Side-chain preferences of a minibinder against ribosome-binding factor A

The target is ribosome-binding factor A from Lentisphaera, a member of a bacterial protein family that helps the small ribosomal subunit mature. The sequence used, which may be one domain of the protein, is: MSKDRMRSVDSTIQKELSSVFIREVFPCFECLITVTGVKTSADLRHCNVYVSVMGSNQQKEDVIRFLRDRSEEFFNHLSKRIRMKFTPVIHWHCDDTPETADRLSSLIDSIDIPSEDED

Its site comprises a helix, the loop that follows it and two strands. Against this surface lie the first and third helices of a 63-residue minibinder, whose starting sequence is: SPEAFERRLRQRGIELAKRNANASPREQRAIRAELRQLARQSKDPKLARQLLANVRQMENAAN

The two are predicted to dock like this:
Amino acid sequence: MSKDRMRSVDSTIQKELSSVFIREVFPCFECLITVTGVKTSADLRHCNVYVSVMGSNQQKEDVIRFLRDRSEEFFNHLSKRIRMKFTPVIHWHCDDTPETADRLSSLIDSIDIPSEDED
Amino acid sequence: SPEAFERRLRQRGIELAKRNANASPREQRAIRAELRQLARQSKDPKLARQLLANVRQMENAAN
């Protein structure tokens, strides 16, 4: 399976999920939510969908629970929109862990930011 | 306060993201432009990146 074909599958799935997110997910929450990545298995049976939630830990849990509760709806959307041998089962992941946030904050802090502040 | 300013930017971003669902294509383009401007105004890099990620997501959905 070529990497270009898998990137095309991932991009297509991300586009279709983004459309559903904008219409069905964003209105339900008071936090910023994005699909940050999709990684589909080579056999096309599974995809990992990474979601960033900028909000409280409770909001992150609520968003992931909401998505998991509606996995069949997202699966059905993909099956109607994507012409593939298989429609992958979706596995939802929250991409915004405290460790990841701390790493980004540490990187920013460790770059003495005189050029950004001076400008 | 700087925290109150960032909170207002975040709230505006959430409002725009929700409004986008029922917006015309012209209005959706204006929403994306405003979100980009909010990202430029923010001094919180995490919020700025999140706002731009939302813009990218909206562009992908709009084709």
């Amino acid at each position: 399976m070529s990497k270009d074909r898998m990137r095309s599958v991932d991009s297509t799935i991300q586009k279709e999920l983004s459309s559903v997110f904008i219409r069905e997910v964003f209105p339900c929450f008071e936090c910023l939510i994005t699909v940050t990545g999709v990684k589909t298995s080579a056999d096309l049976r599974h995809c990992n969908v990474y979601v960033s939630v900028m909000g409280s830990n409770q909001q992150k849990e609520d968003v992931i629970r909401f998505l998991r509760d509606r996995s069949e709806e997202f699966f059905n959307h993909l099956s109607k929109r994507i012409r593939m041998k298989f429609t992958p089962v979706i596995h939802w992941h929250c991409d915004d862990t405290p460790e990841t946030a701390d790493r980004l904050s540490s990187l920013i802090d460790s770059i003495d930011i005189p050029s950004e502040d001076e400008d | 306060s700087p925290e109150a300013f960032e909170r207002r930017l975040r709230q505006r971003g959430i409002e725009l993201a929700k409004r986008n669902a029922n917006a015309s294509p012209r209005e959706q383009r204006a929403i994306r432009a405003e979100l980009r401007q909010l990202a430029r105004q923010s001094k919180d890099p995490k919020l700025a990146r999140q706002l731009l990620a939302n813009v990218r997501q909206m562009e992908n959905a709009a084709n």

The target helix presents Lys15, Ser18, Ser19, Ile22, Phe26 and Pro27, the loop runs from Phe29 to Cys31, and the strands supply Leu32 to Val35, Ser52 and Met54. All structures and binding effects described here are computed, and none has been measured. Each design is made from, and compared with, the best one so far, called the baseline. Mutations are always in the binder.

In the first design, Ala21 to Tyr with Asn63 to Trp is predicted to weaken binding greatly. Ala21, in the first helix, rests against target Ile22, whereas the tyrosine lies on Arg23 and Pro27. The terminal tryptophan takes up contact with Ile22, and binder Asn54 loses its hydrogen bond to the backbone of target Ile33. Two large rings may disturb the seating of the binder, although their effects cannot be separated.

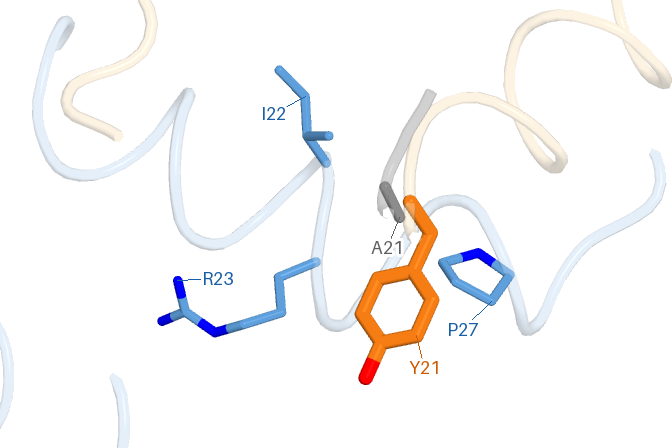
Ala21 to Tyr beside target Ile22, Arg23 and Pro27, with the old side chain in gray, the new one in orange and target residues in blue. Only one of the repeated predictions is pictured each time, with dashes for its possible hydrogen bonds; the discussion ignores those that don't recur across predictions.

The variant combining Leu47 to Phe and Leu51 to Ile looks like a worse binder than the baseline in the model. In the third helix, Phe47 keeps the leucine's contact with target Met54 and adds Leu32, which position 51 also still touches. Further along, however, binder Ala53 and Gln57 no longer rest on target Thr34, suggesting that the new shapes shift the helix on the strand.

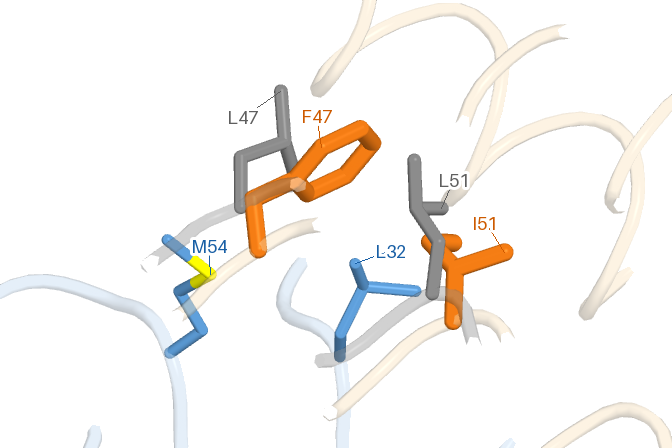
Leu47 to Phe and Leu51 to Ile, with target Leu32 and Met54.

Our model suggests that Lys18 to Met with Met58 to Phe severely hinders recognition of the target. Lys18, in the first helix, forms a salt bridge with target Glu30 and a hydrogen bond to the backbone of Phe29. Methionine lies against the same loop but makes neither bond. Phe58 adds target Phe26 to the existing Ile22 contact, while binder Leu51 leaves target Leu32. The lost polar bonds are a plausible cause, though the phenylalanine may contribute.

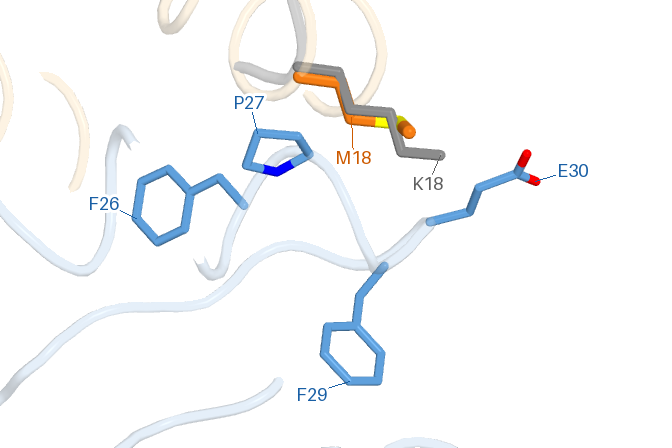
Lys18 to Met near target Phe26, Pro27, Phe29 and Glu30, with the old binder laid onto the new pose.

Ala21 to Arg with Asn63 to Gln produces much looser predicted binding than the baseline. The arginine meets target Pro27 instead of Ile22, and Gln63 finds no lasting partner. Binder Arg10 and Gln50 gain contacts on the strands, but Lys18 parts from target Pro27 and Met58 from target Ile22. A long side chain at position 21 may keep the binder from settling on the target helix.

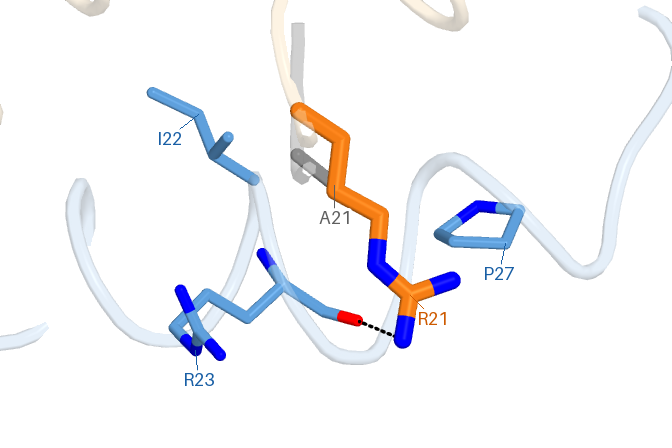
Ala21 to Arg, with target Ile22, Arg23 and Pro27.

Lys18 to Arg alone is predicted to weaken binding. Arginine preserves the bonds to target Glu30 and Phe29 and adds a hydrogen bond to the backbone of Pro27. The contacts do not explain the loss, but positive charge alone appears insufficient here.

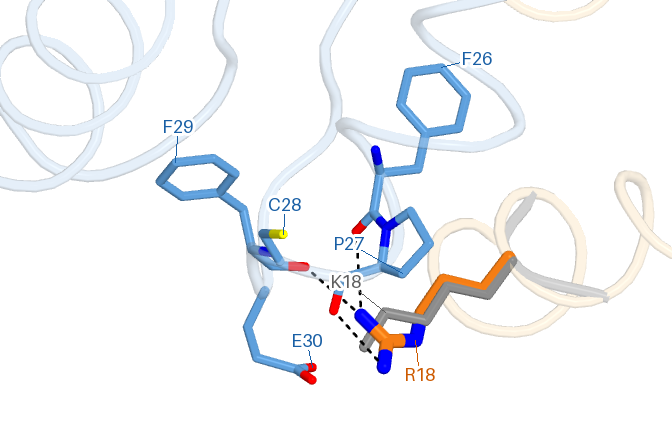
Lys18 to Arg beside target Phe26 to Glu30, with the old binder laid onto the new pose.

The variant with Ala21 to Gln and Asn60 to Gln looks like a far worse binder in the prediction. In the baseline, Ala21 touches target Ile22 and Asn60 only grazes target Lys15. The variant cannot be placed reliably, so its contacts are unknown. Three poor designs now share a larger residue at position 21, although each carries a second mutation.

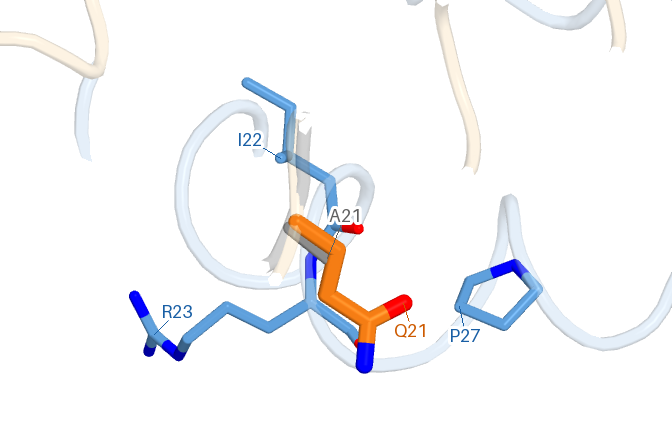
Ala21 to Gln near target Ile22, Arg23 and Pro27, with the variant laid onto the earlier design's pose.

The model suggests that Arg10 to Tyr enhances recognition. The arginine, in the first helix, hardly reaches target Leu32 and Met54. Tyrosine lies against both and hydrogen bonds to the Met54 backbone. Elsewhere, the backbone of binder Asn63 bonds to target Lys15, and Leu51 leaves target Leu32. An uncharged residue probably suits this hydrophobic patch better than a charged one, and the design becomes the baseline.

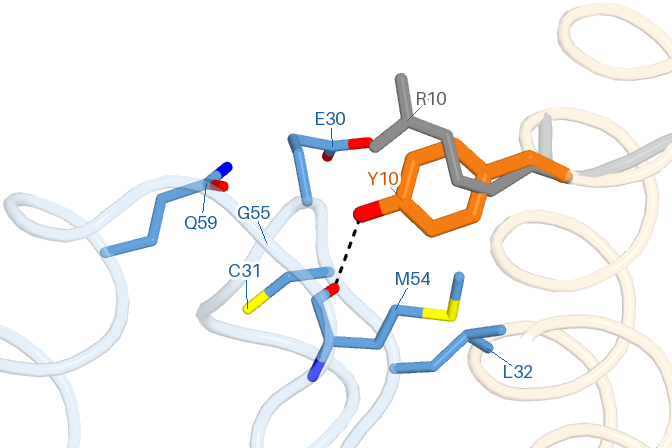
Arg10 to Tyr among target Leu32, Met54 and their neighbors, with the old binder laid onto the new pose.

Lys46 to Val with Arg49 to Tyr, both in the third helix, produces looser computed binding. Valine settles on target Met54, which the lysine only brushed, and position 49 moves from target Glu99 to Pro98. Binder Asn54 trades its hydrogen bond to target Ile33 for one to Thr34, while Gln57 takes over the Ile33 backbone. This rearrangement, or the loss of positive charge near Glu99, may account for the decline.

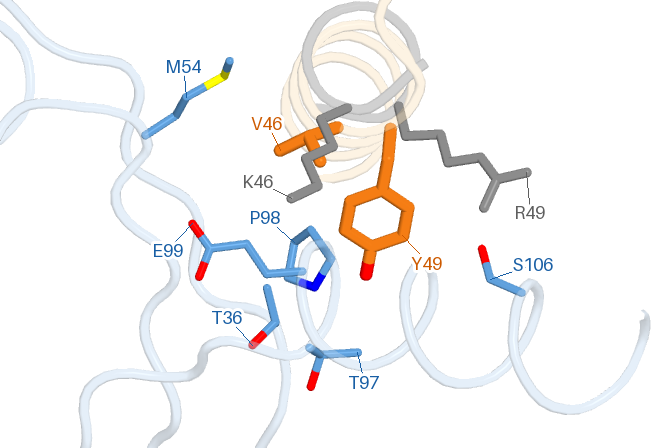
Lys46 to Val and Arg49 to Tyr, with target residues including Met54, Pro98 and Glu99.

Asn60 to Ile is predicted to strengthen binding. Where asparagine scarcely touched target Lys15, isoleucine rests against it from the third helix. Lysine has a long hydrocarbon stem beneath its charge, which plausibly makes a good partner for a nonpolar side chain. The mutation is carried forward with Tyr10.

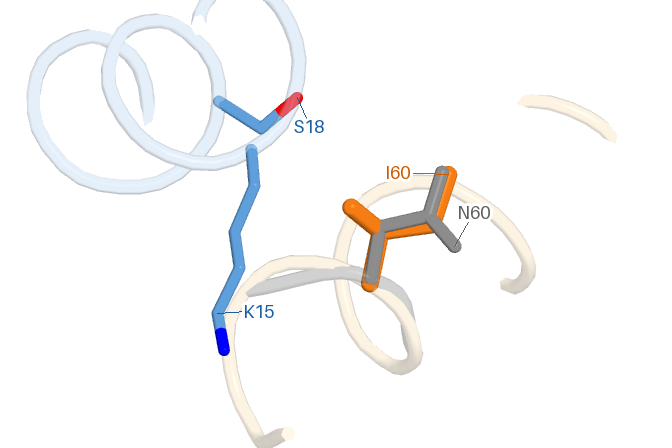
Asn60 to Ile, with target Lys15 and Ser18.

The variant with Ala17 to Gly and Asn63 to Gln looks like a better binder in the model. Glycine gives up most of the contact with target Phe26, while Gln63 lies against target Lys15 in place of a backbone hydrogen bond. Target Ile22 now meets binder Gln57 rather than Ala21. Neither mutation can be credited alone, and both enter the baseline. Since Gln63 is acceptable here, Arg21 is the likelier cause of the earlier loss when those two were paired.

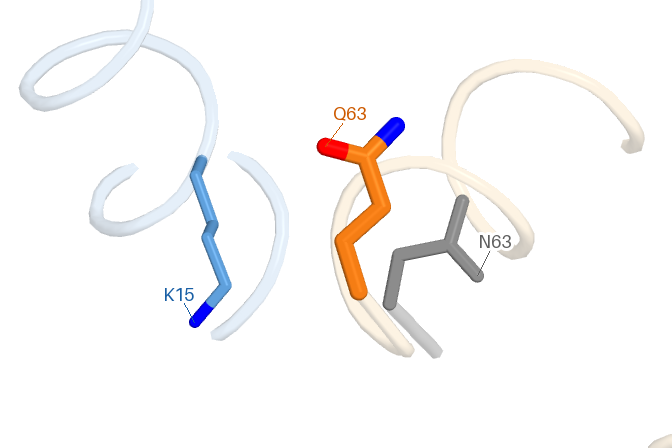
Asn63 to Gln, with target Lys15.

Our model suggests that Ala21 to Pro has little effect on recognition, and the baseline stands. Alanine by now only skims the target helix, whereas proline touches Ile22 and Arg23. Its compact ring seems to fit, consistent with a limit on size at this position.

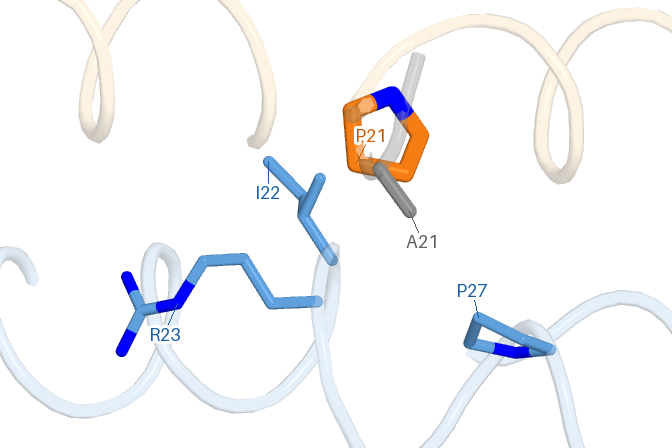
Ala21 to Pro, with target Ile22, Arg23 and Pro27.

Ala53 to Gln produces predicted binding about equivalent to the baseline and is not retained. Glutamine keeps the third helix in contact with target Thr34, reaches Leu104 and hydrogen bonds to Ser52. The cost of taking an amide out of water may offset these additions.

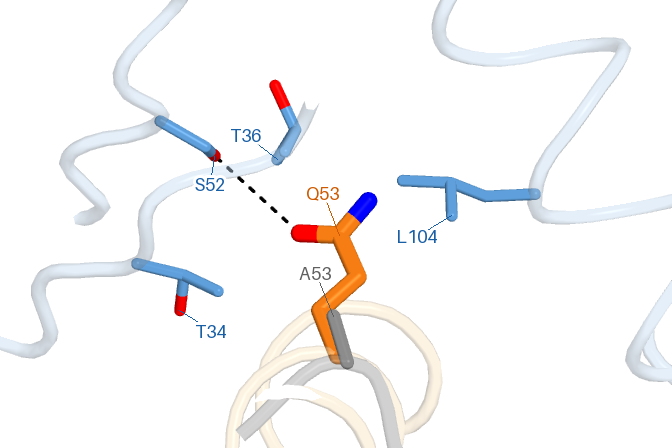
Ala53 to Gln, with target Thr34, Thr36, Ser52 and Leu104.

Tyr10 to Asn is predicted to leave binding essentially unchanged. Asparagine loses the backbone hydrogen bond and most of the contact with target Leu32 and Met54, but binder Leu51 and Lys46 now touch those residues. They may compensate, or the earlier gain may owe more to removing arginine than to adding a ring. Tyr10 stays in the baseline.

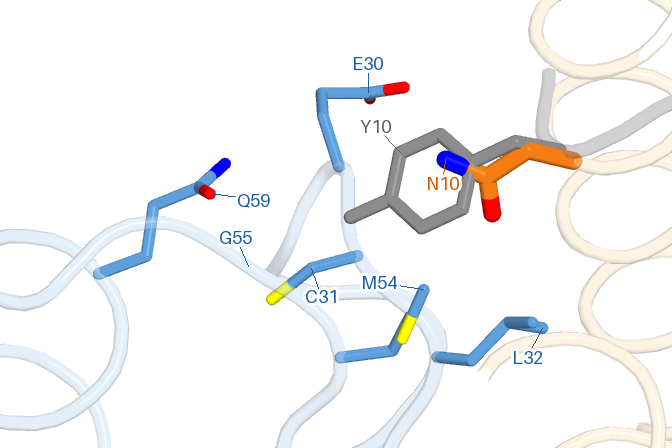
Tyr10 to Asn, with target Leu32, Met54 and neighboring residues.

The Arg40 to Val variant looks like neither a better nor a worse binder in the model, and is set aside. Arg40, in the second helix, has only a glancing contact with target Glu116, and valine has no persistent one. The position appears peripheral.

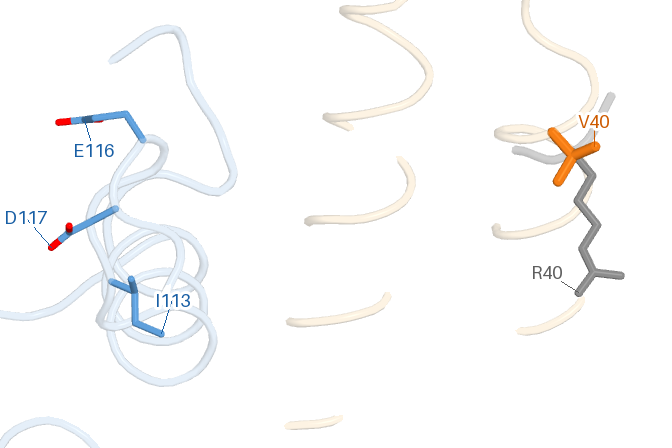
Arg40 to Val, with target Ile113, Glu116 and Asp117.

The model suggests that Asn54 to Gly does not appreciably affect recognition. Hydrogen bonds to target Thr34 and the Ile33 backbone disappear, while binder Gln50 gains one to the backbone of target Ser52. The asparagine's bonds may be worth little more than those it would make with water, although it remains in the baseline.

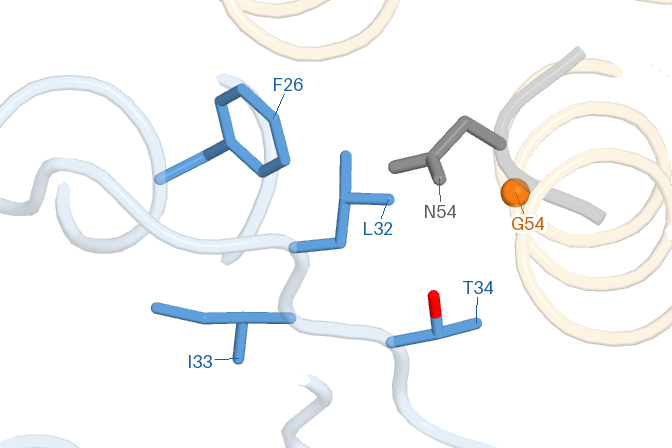
Asn54 to Gly, with target Phe26, Leu32, Ile33 and Thr34.

Ile14 to His, in the first helix, produces roughly equivalent computed binding and is not adopted. Histidine covers target Glu30, Cys31 and Leu32 as isoleucine did, reaches Phe26 and hydrogen bonds to the Phe29 backbone. Binder Lys18 loses its own bond to that backbone, so one interaction seems to replace another. Binder Lys46 also meets target Met54 but approaches the like charge of target Lys60.

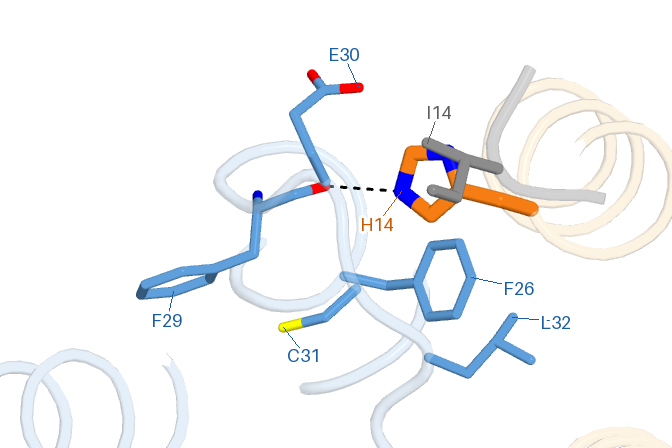
Ile14 to His, with target Phe26 and Phe29 to Leu32.

Leu47 to Asn with Arg49 to Phe is predicted to weaken binding. Asn47 still touches target Met54, and Phe49 spreads over target Glu99, Arg103, Leu104 and Leu107, where arginine merely grazed Ile108. However, binder Gln50 and Asn54 lose their hydrogen bonds to target Thr34, and Asn54 also loses that to Ile33. New contact at the rim apparently cannot make up for a disturbed center or a polar group beside Met54.

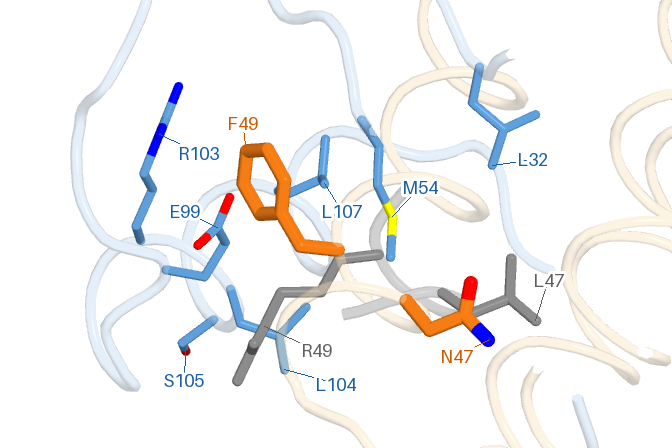
Leu47 to Asn and Arg49 to Phe, with target residues including Met54, Glu99, Arg103, Leu104 and Leu107.

The variant with Tyr10 to Glu and Glu15 to Asn looks like a worse binder in the prediction. Glu10 makes little contact with target Leu32 and Met54, and binder position 15 has no stable partner before or after. Binder Lys18, Gln57 and Ile60 lose contact with target Phe26, Ile22 and Gln14, respectively. Because asparagine is tolerated at position 10, charge beside the hydrophobic patch is a likelier cause than the missing ring, though position 15 may play a part.

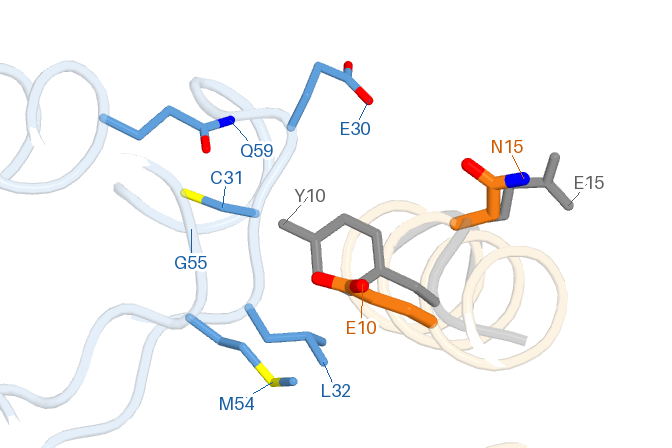
Tyr10 to Glu and Glu15 to Asn, with target residues including Glu30, Leu32 and Met54.

Our model suggests that Lys18 to Leu hinders recognition. Leucine keeps the contacts with target Phe26 and Pro27 but cannot form the salt bridge to Glu30 or the hydrogen bond to Phe29. Taken with the methionine and arginine designs, this implies that the loop prefers both the charge and the particular shape of lysine.

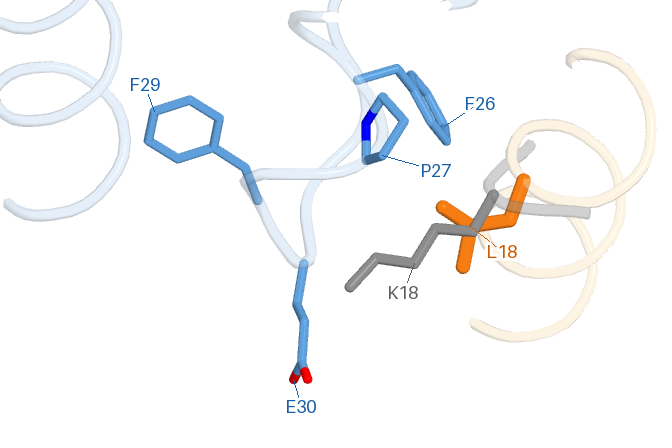
Lys18 to Leu, with target Phe26, Pro27, Phe29 and Glu30.

The best design overall carries Arg10 to Tyr, Ala17 to Gly, Asn60 to Ile and Asn63 to Gln. It is predicted to bind far better than the start, and its interface is modelled with confidence. Its sequence is: SPEAFERRLYQRGIELGKRNANASPREQRAIRAELRQLARQSKDPKLARQLLANVRQMEIAAQ

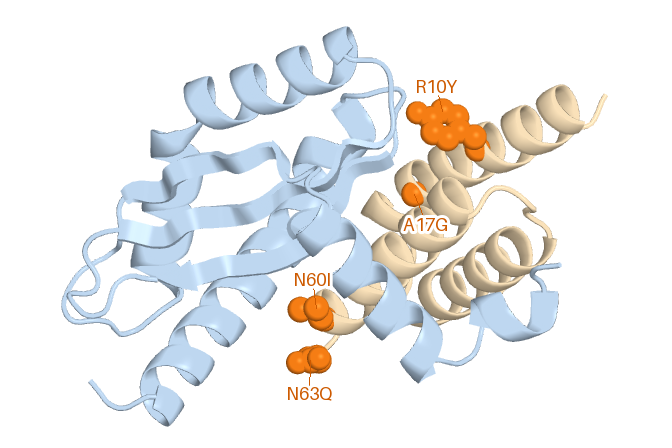
The final complex, with the target in pale blue, the binder in pale orange and the side chains that differ from the start as orange spheres.

In the binder's first helix, the predictions favor lysine at position 18, bonded to target Phe29 and Glu30, and an uncharged residue such as tyrosine or asparagine at position 10, beside target Leu32 and Met54. Isoleucine or histidine serves at position 14, and position 21 is best kept compact. In the third helix, they favor nonpolar Ile60 against target Lys15, with Leu47 retained on target Met54 and Met58 on target Ile22. Binder Gln50 and Gln57 supply hydrogen bonds to the strands, although neither is varied here, while Asn54 appears dispensable. Gly17 and Gln63 are favored as a pair.

The predictions disfavor replacing Lys18, even with arginine, and placing a charge at position 10. On the weaker evidence of paired mutations, they also disfavor long or bulky residues at position 21 and aromatic residues at positions 47 and 49, whose new contacts come with disturbed ones around target Thr34.